# Fitting an antibody to acyl carrier protein

The target was acyl carrier protein from *Pelodictyon phaeoclathratiforme*, a small protein that carries growing acyl chains during fatty acid synthesis.

Target sequence: MTAAEIKDKVYDIIVSKMGVNRDQIKMESKFSDDLGADSLDTVELIMELESEFGVQIPDEDAEKIGTVQQAIDYIVNKK

The binder was an antibody Fv of 226 residues, made of heavy and light variable domains.

Starting sequence: VH: QVQLVQSGAEVKKPGASVKVSCKASGYTFINYVIHWVRQAPGQGLEWMGYIYPKYNITKYNEKFRGKATMTSDTSASTAYMELSSLRSDDTAVYYCARSAPGKRYFDYWGQGTTVTVSS VL: DIVMTQSPSTLSASVGDRVTITCKASQDISNKLAWYQQKPGKAPKLLISDASTLQSGVPSRFSGSGSGTEFTLTISSLQPDDFATYFCQQHLKTSATFGQGTKLEIK

This is the structural model for those sequences.
């Protein structure tokens, strides 16, 4: 799976879990500040990333994922 | 089977506090979000907030910030909501309700706890 | 907040009638709409999630449709057990909001 394919799927998950329009999403977008995620939204995002990509994201790593770029980079590095 | 059993009806005077319990059974308590919803007499449903016991995450409807405090005891599989500084307009039925993370709809509800605030 | 508006507020109908209840959202909520049934003195019961997904144990005469901002709950042939109050709820956000309710009464 290419980085471009990973980015596309991550955007789909963000649209689904954050209730935002796809065109609101930028690589530098912060889930909390820019996309309006609360703590539960973030937990749910992490769970969907694990499911979609077949990866495990320990809580200590999940705490470091605060932007769209960071989520994509984590998945790319695990793949 | 999934069940949420709430504590019994309460009659309180203005200024008092009340703590409502919601005991869960038939599922792994920490894996589900517990929401609190109130229904004033003859009125609709109003979301008050949630607790996610696994991470001890809470969120309150701003209307109830400072009024309601939501906690849980994972060893007892029980969620709590405390209402402080009760007023007569706090008279309502208070429900706990469960949602799976990510679903955000309420598949199981407690039976409701009637809180009556009168002098 | 996402405001949910139901119509009608009260609906009088007879056993065997086809009834439809409408719910409108103040913004696009995709298909993230749930329907609940509430009888006097009882907790709400989930009927439908994701606009059209019927919950286990709910009679097939209940159906839901809609997307975006406008949604309907339909009961194809009204039964005596169906006289109740019905609520819609957006589940796009974890901060749920409900419609004001539709009371379905016997005519």
């Amino acid at each position: 799976m290419t980085a471009a394919e990973i980015k596309d799927k991550v955007y789909d998950i963000i649209v689904s879990k954050m209730g935002v329009n796809r065109d609101q999403i930028k690589m530098e977008s912060k889930f909390s500040d820019d996309l309006g995620a609360d703590s539960l939204d973030t937990v749910e995002l992490i769970m969907e990333l694990e499911s979609e990509f077949g990866v495990q994201i320990p809580d200590e790593d999940a705490e470091k994922i605060g932007t769209v770029q960071q989520a994509i980079d984590y998945i790319v590095n695990k793949k | 089977q999934v069940q949420l059993v709430q504590s019994g009806a309460e009659v309180k005077k203005p200024g008092a506090s009340v703590k409502v319990s919601c005991k869960a059974s038939g599922y792994t308590f920490i894996n589900y979000v517990i929401h609190w919803v109130r229904q004033a007499p003859g009125q609709g449903l109003e979301w008050m907030g949630y607790i996610y016991p696994k991470y001890n995450i809470t969120k309150y409807n701003e209307k109830f910030r400072g009024k309601a405090t939501m906690t849980s005891d994972t060893s007892a599989s029980t969620a709590y909501m405390e209402l402080s500084s009760l007023r007569s307009d706090d008279t309502a039925v208070y429900y706990c309700a469960r949602s799976a993370p990510g679903k955000r709809y309420f598949d199981y509800w407690g039976q409701g706890t009637t809180v009556t605030v009168s002098s | 907040d996402i405001v949910m508006t139901q119509s009608p507020s009260t609906l009088s109908a007879s056993v065997g009638d086809r009834v439809t209840i409408t719910c409108k959202a103040s913004q696009d909520i995709s298909n993230k709409l749930a329907w609940y049934q509430q009888k006097p003195g009882k907790a709400p019961k989930l009927l439908i999630s994701d606009a059209s997904t019927l919950q286990s144990g709910v009679p097939s005469r209940f159906s839901g449709s809609g997307s975006g901002t406008e949604f309907t709950l339909t009961i194809s042939s009204l039964q005596p057990d169906d006289f109740a109050t019905y609520f819609c709820q957006q589940h796009l956000k974890t901060s749920a909001t409900f419609g004001q309710g539709t009371k379905l009464e016997i005519k």

Numbering runs sequentially along each chain and follows no antibody convention. Binder residues are always marked heavy or light, and unmarked residues belong to the target.

The site was mostly helical. It combined nonpolar L40, V43 and M47 with acidic D41, E44 and D59, along with S39 and the stretch from V15 to K17. Loops contributed G19 and another acid, D38. All structures and binding changes described here were predicted by computation, and none was measured.

## The heavy-chain loops and the acidic residues

Round 1 made the replacement heavy G102→A in CDR-H3, where the glycine backbone formed a hydrogen bond to E44. Predicted affinity was essentially unchanged, and the starting design remained the parent sequence, the one on which replacements were made and against which they were judged. Alanine kept the bond, probably because a main-chain contact could tolerate an added methyl group.

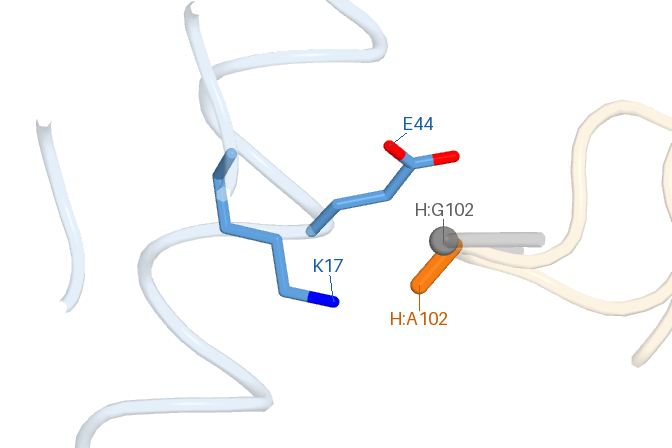
Heavy G102→A is shown with the old residue in gray, the new one in orange, and target K17 and E44 in blue. Each close-up shows one of several predicted models, with close polar atoms joined by dashes; the text follows the consensus of the predictions, so the two can differ.

Round 2 tried heavy Y55→R in CDR-H2. The tyrosine lay against V43 and hydrogen-bonded to D59. The variant scored far below the parent sequence and could not be placed reliably on the target. Although arginine can pair with aspartate, its flexible chain may have been a poor substitute for a ring beside V43.

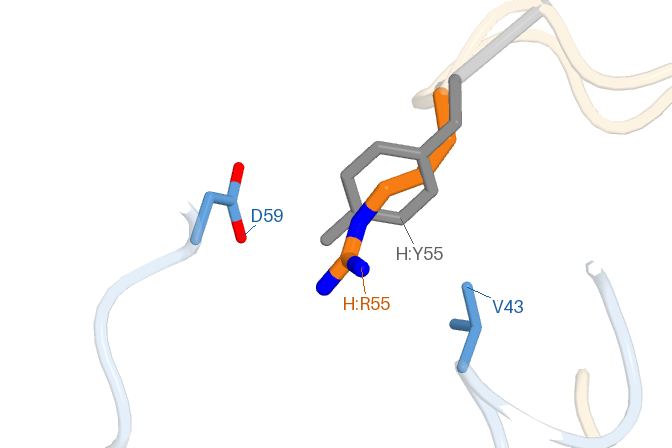
Heavy Y55→R is overlaid on the parent pose near V43 and D59.

Round 3 combined heavy Y50→R in CDR-H2 with light L92→V in CDR-L3. The tyrosine hydrogen-bonded to D38 and touched L40, while the leucine rested on G19. The modelled interaction became much weaker, with no dependable binding geometry. A charge beside L40 was a plausible cause, but the effects of the two replacements could not be separated.

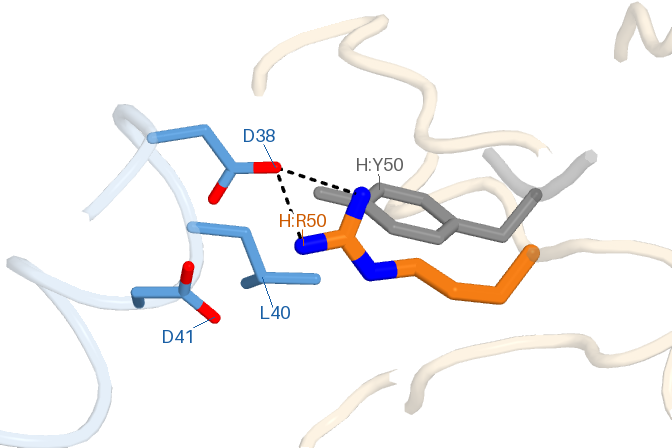
Heavy Y50→R appears with D38, L40 and D41.

In round 4, heavy Y55→K replaced the ring that met V43 and D59, and heavy I57→L reshaped the CDR-H2 side chain touching S39. Predicted affinity decreased. The new contacts were uncertain, although the result again suggested that a positive charge near D59 could not stand in for tyrosine.

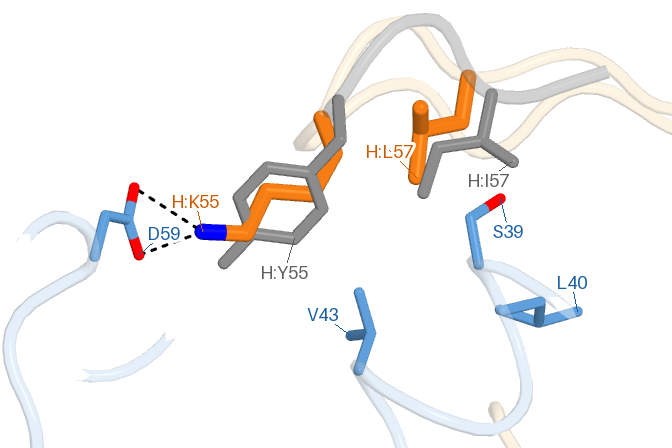
Heavy Y55→K and heavy I57→L appear with S39, L40, V43 and D59.

Round 5 paired heavy I57→L, at the S39 contact, with heavy K59→R, where the CDR-H2 lysine lay against D38 and formed a salt bridge with it. The calculation strongly disfavored the pair and gave no trustworthy pose. Both replacements preserved chemical class, so altered branching or the shape of the charged group may have mattered.

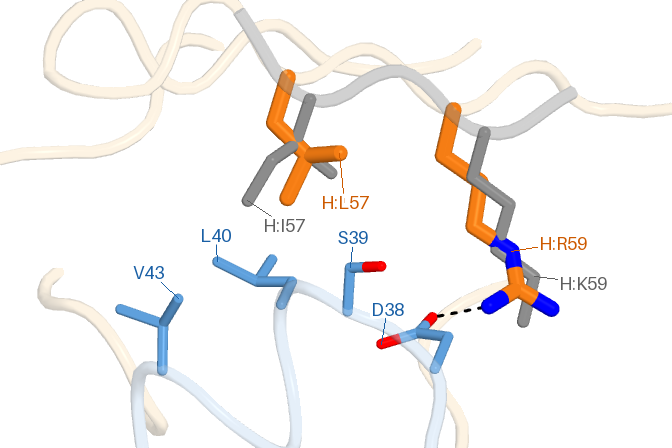
Heavy I57→L and heavy K59→R are drawn with D38, S39, L40 and V43.

## The surface around S39, L40 and V43

Round 6 introduced heavy V33→K in CDR-H1, where valine touched L40. Predicted affinity decreased sharply. The lysine's contacts could not be established, but a long, charged side chain probably suited this nonpolar neighbor poorly, since burying a charge strips it of water.

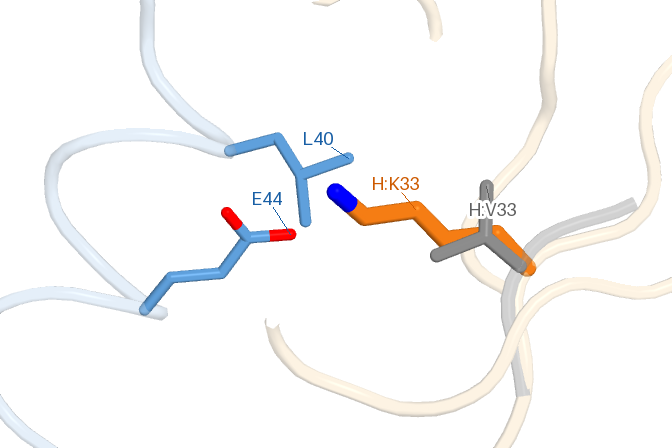
Heavy V33→K is superimposed on the parent pose beside L40 and E44.

Round 7 tested heavy Y55→L, exchanging the tyrosine at V43 and D59 for an aliphatic residue. It scored below the parent sequence, and its placement was unresolved. Leucine could in principle cover V43, but it lacked both the flat ring and a hydroxyl for D59, which may explain the loss.

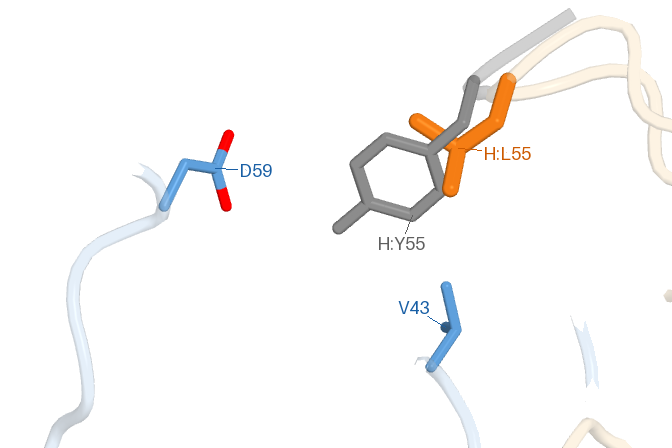
Heavy Y55→L is shown near V43 and D59.

In round 8, heavy I57→E replaced the isoleucine resting against S39. The modelled interaction weakened greatly, and no reliable arrangement emerged. Glutamate may have sacrificed nonpolar packing while bringing negative charge toward an already acidic surface.

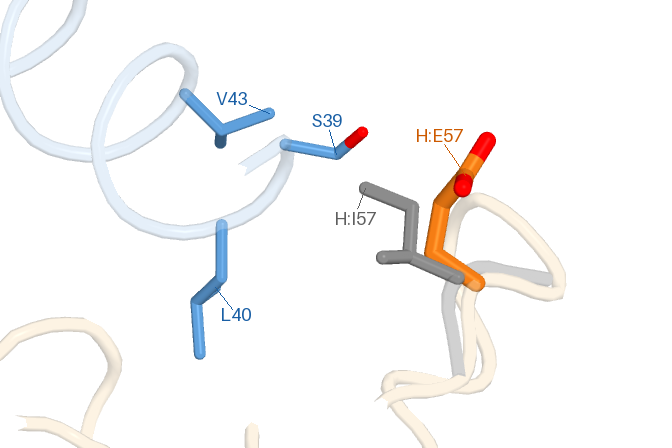
Heavy I57→E is laid over the parent pose with S39, L40 and V43.

Round 9 joined heavy Y52→R in CDR-H2 with light L92→V. The original residues touched L40 and G19, respectively. This variant scored far below the parent sequence and had no well-defined pose. Trading an aromatic face for a charge at L40 was a likely cost, though the light-chain replacement could also have contributed.

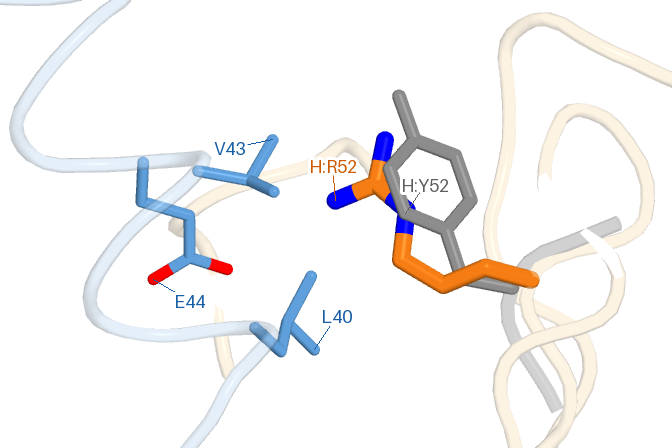
Heavy Y52→R is overlaid on the parent pose near L40, V43 and E44.

Round 10 made heavy V33→Y at the valine adjoining L40. It was heavily disfavored by the calculation. No new contacts could be assigned with confidence, but since uncharged tyrosine fared poorly just as lysine had, limited space offered an explanation for both.

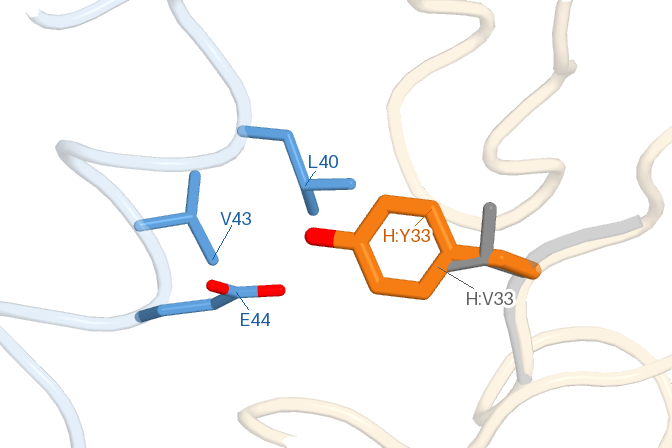
Heavy V33→Y is placed on the parent pose beside L40 and E44.

Round 11 tried heavy Y50→M, removing the tyrosine that bonded to D38 and lay against L40. The variant scored about level with the parent sequence and was not adopted. Methionine retained the L40 contact without the hydrogen bond, and heavy I57 now reached L40 too. Meanwhile, heavy V33 lost its packing against L40, heavy K59 its packing against D38, and light K93 its hydrogen bond to the M18 backbone. Nonpolar coverage of L40 therefore seemed more important at this position than the hydroxyl.

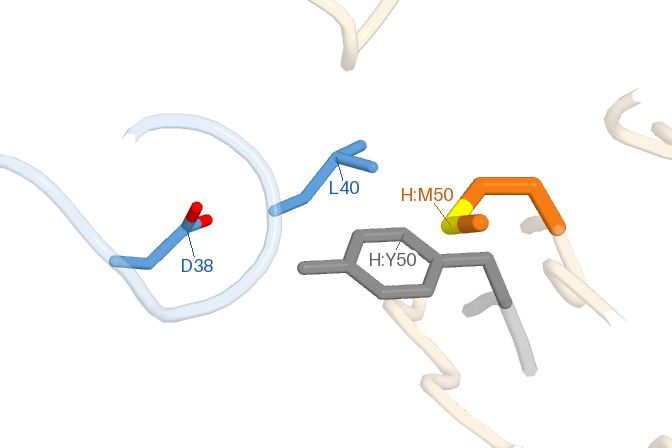
Heavy Y50→M appears beside D38 and L40.

Round 12 combined heavy V33→W, at the L40 contact, with light L92→T, at the G19 contact. Predicted affinity decreased steeply, leaving the geometry uncertain. Crowding by tryptophan would fit the earlier results at heavy V33, but the threonine's share was unknown.

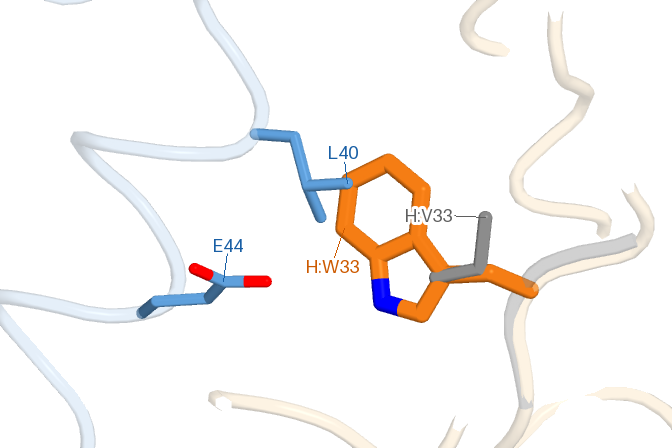
Heavy V33→W is superimposed on the parent pose with L40 and E44.

In round 13, heavy Y55→T put a short, hydroxyl-bearing residue where tyrosine had spanned V43 and D59. The modelled interaction became far weaker, with no credible placement. Threonine probably lacked the reach to serve both partners. None of the alternatives tried here reproduced tyrosine's combination of a broad ring and a polar tip.

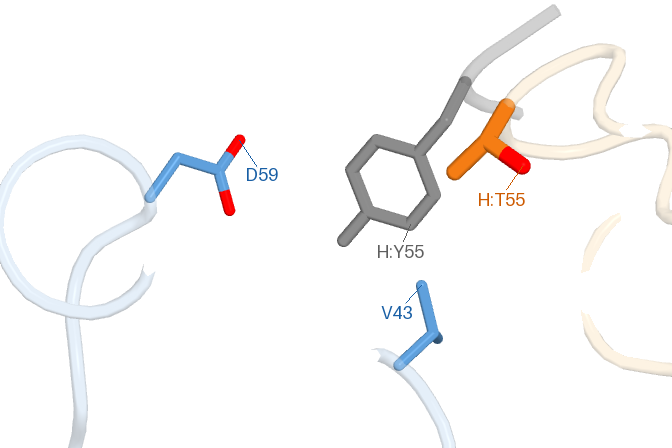
Heavy Y55→T is drawn with V43 and D59.

Round 14 tested heavy Y52→I at another tyrosine, one that flanked L40. The calculation disfavored it and left its contacts in doubt. Together with the arginine variant, this suggested that the ring's shape mattered and that hydrophobicity alone was insufficient.

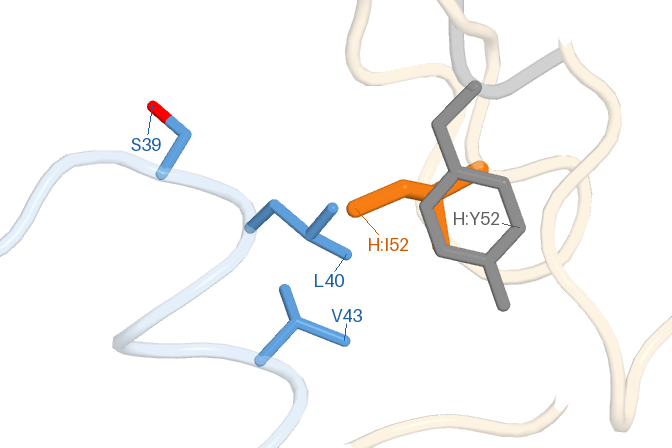
Heavy Y52→I appears with S39, L40 and V43.

Round 15 made heavy I57→K at the contact with S39. The variant scored far below the parent sequence and could not be positioned with certainty. Because both charge signs had now fared badly, loss of compact nonpolar packing was a better common explanation than repulsion from the target's acids.

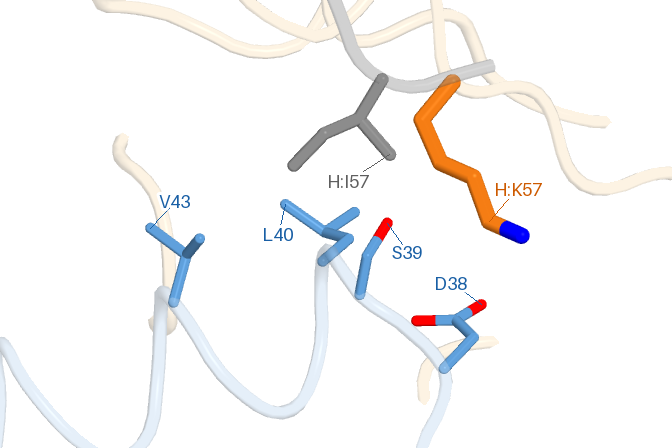
Heavy I57→K is shown with D38, S39, L40 and V43.

## The CDR-H3 and CDR-L3 contacts

Round 16 combined heavy P101→L in CDR-H3 with light L92→M. The proline touched M47, and the light-chain leucine touched G19. Predicted affinity increased greatly, and both replacements entered the parent sequence. Heavy L101 kept the M47 contact and extended across V43 and E44, while light M92 remained against G19. Broader coverage of the target helix was a plausible source of the gain, but neither replacement was tested alone, so the credit belonged to the pair.

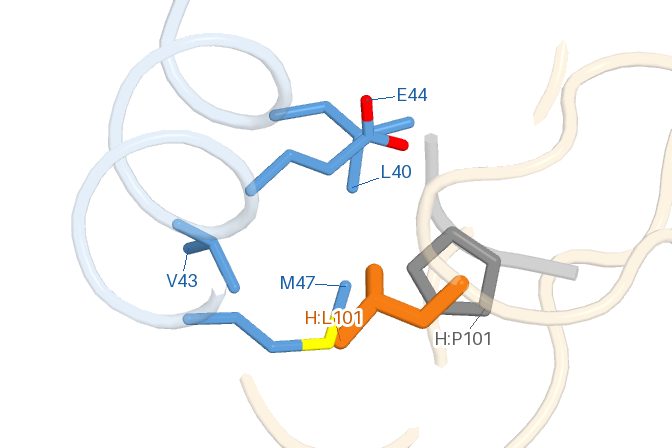
Heavy P101→L is drawn with L40, V43, E44 and M47.

Round 17 added light T94→N in CDR-L3 to this new parent sequence. The threonine hydrogen-bonded to D38 and touched L40. The modelled interaction became stronger, and the replacement was kept. Asparagine stayed against L40 but bonded to D41 and E44 in place of D38. Elsewhere, heavy R104 gained packing against K17, and light K93 lost its bond to the M18 backbone. The longer amide side chain probably helped by donating hydrogen bonds to carboxylates that threonine had not reached.

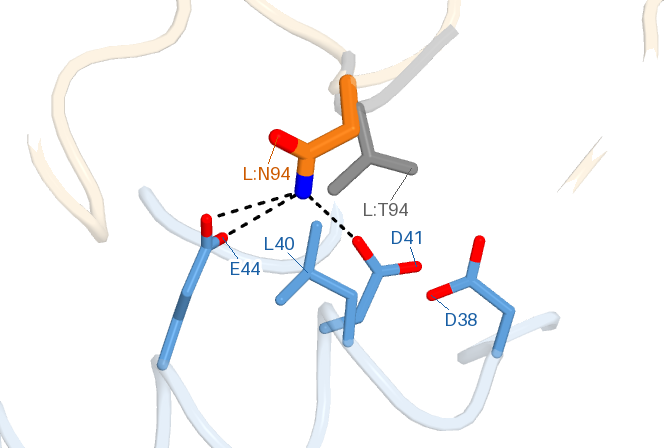
Light T94→N appears with D38, L40, D41 and E44.

## The interface as a whole

The best design carried heavy P101→L, light L92→M and light T94→N. It scored far above the starting design, and its interface was predicted with moderate confidence.

Final sequence: VH: QVQLVQSGAEVKKPGASVKVSCKASGYTFINYVIHWVRQAPGQGLEWMGYIYPKYNITKYNEKFRGKATMTSDTSASTAYMELSSLRSDDTAVYYCARSALGKRYFDYWGQGTTVTVSS VL: DIVMTQSPSTLSASVGDRVTITCKASQDISNKLAWYQQKPGKAPKLLISDASTLQSGVPSRFSGSGSGTEFTLTISSLQPDDFATYFCQQHMKNSATFGQGTKLEIK

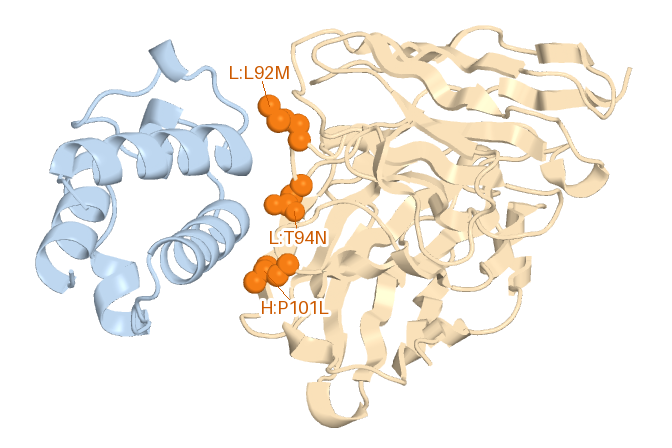
The final complex shows the target in pale blue, the binder in pale orange, and the side chains that differ from the start as orange spheres.

The predictions favored a binder that covered L40, V43 and M47 with nonpolar surface and supplied well-placed partners for the surrounding acids. Around L40, this meant a small side chain at heavy V33, an aromatic ring at heavy Y52, and tyrosine or methionine at heavy position 50. Heavy I57 suited S39, and heavy Y55 linked V43 with D59. Leucine at heavy position 101, favored together with methionine at light position 92, spread the packing along the helix.

For the acids, the preferred design offered an amide at light N94 to D41 and E44. It also retained salt bridges from heavy K59 to D38 and from heavy R104 to D41 and E44, although that arginine was never varied. The backbone of heavy G102 bonded to K17 and E44.

The predictions argued against enlarging heavy V33, removing the rings of heavy Y52 or heavy Y55, and placing either charge at heavy I57. Acidic as this target was, every variant that put a new positive charge at a nonpolar or aromatic packing position was disfavored.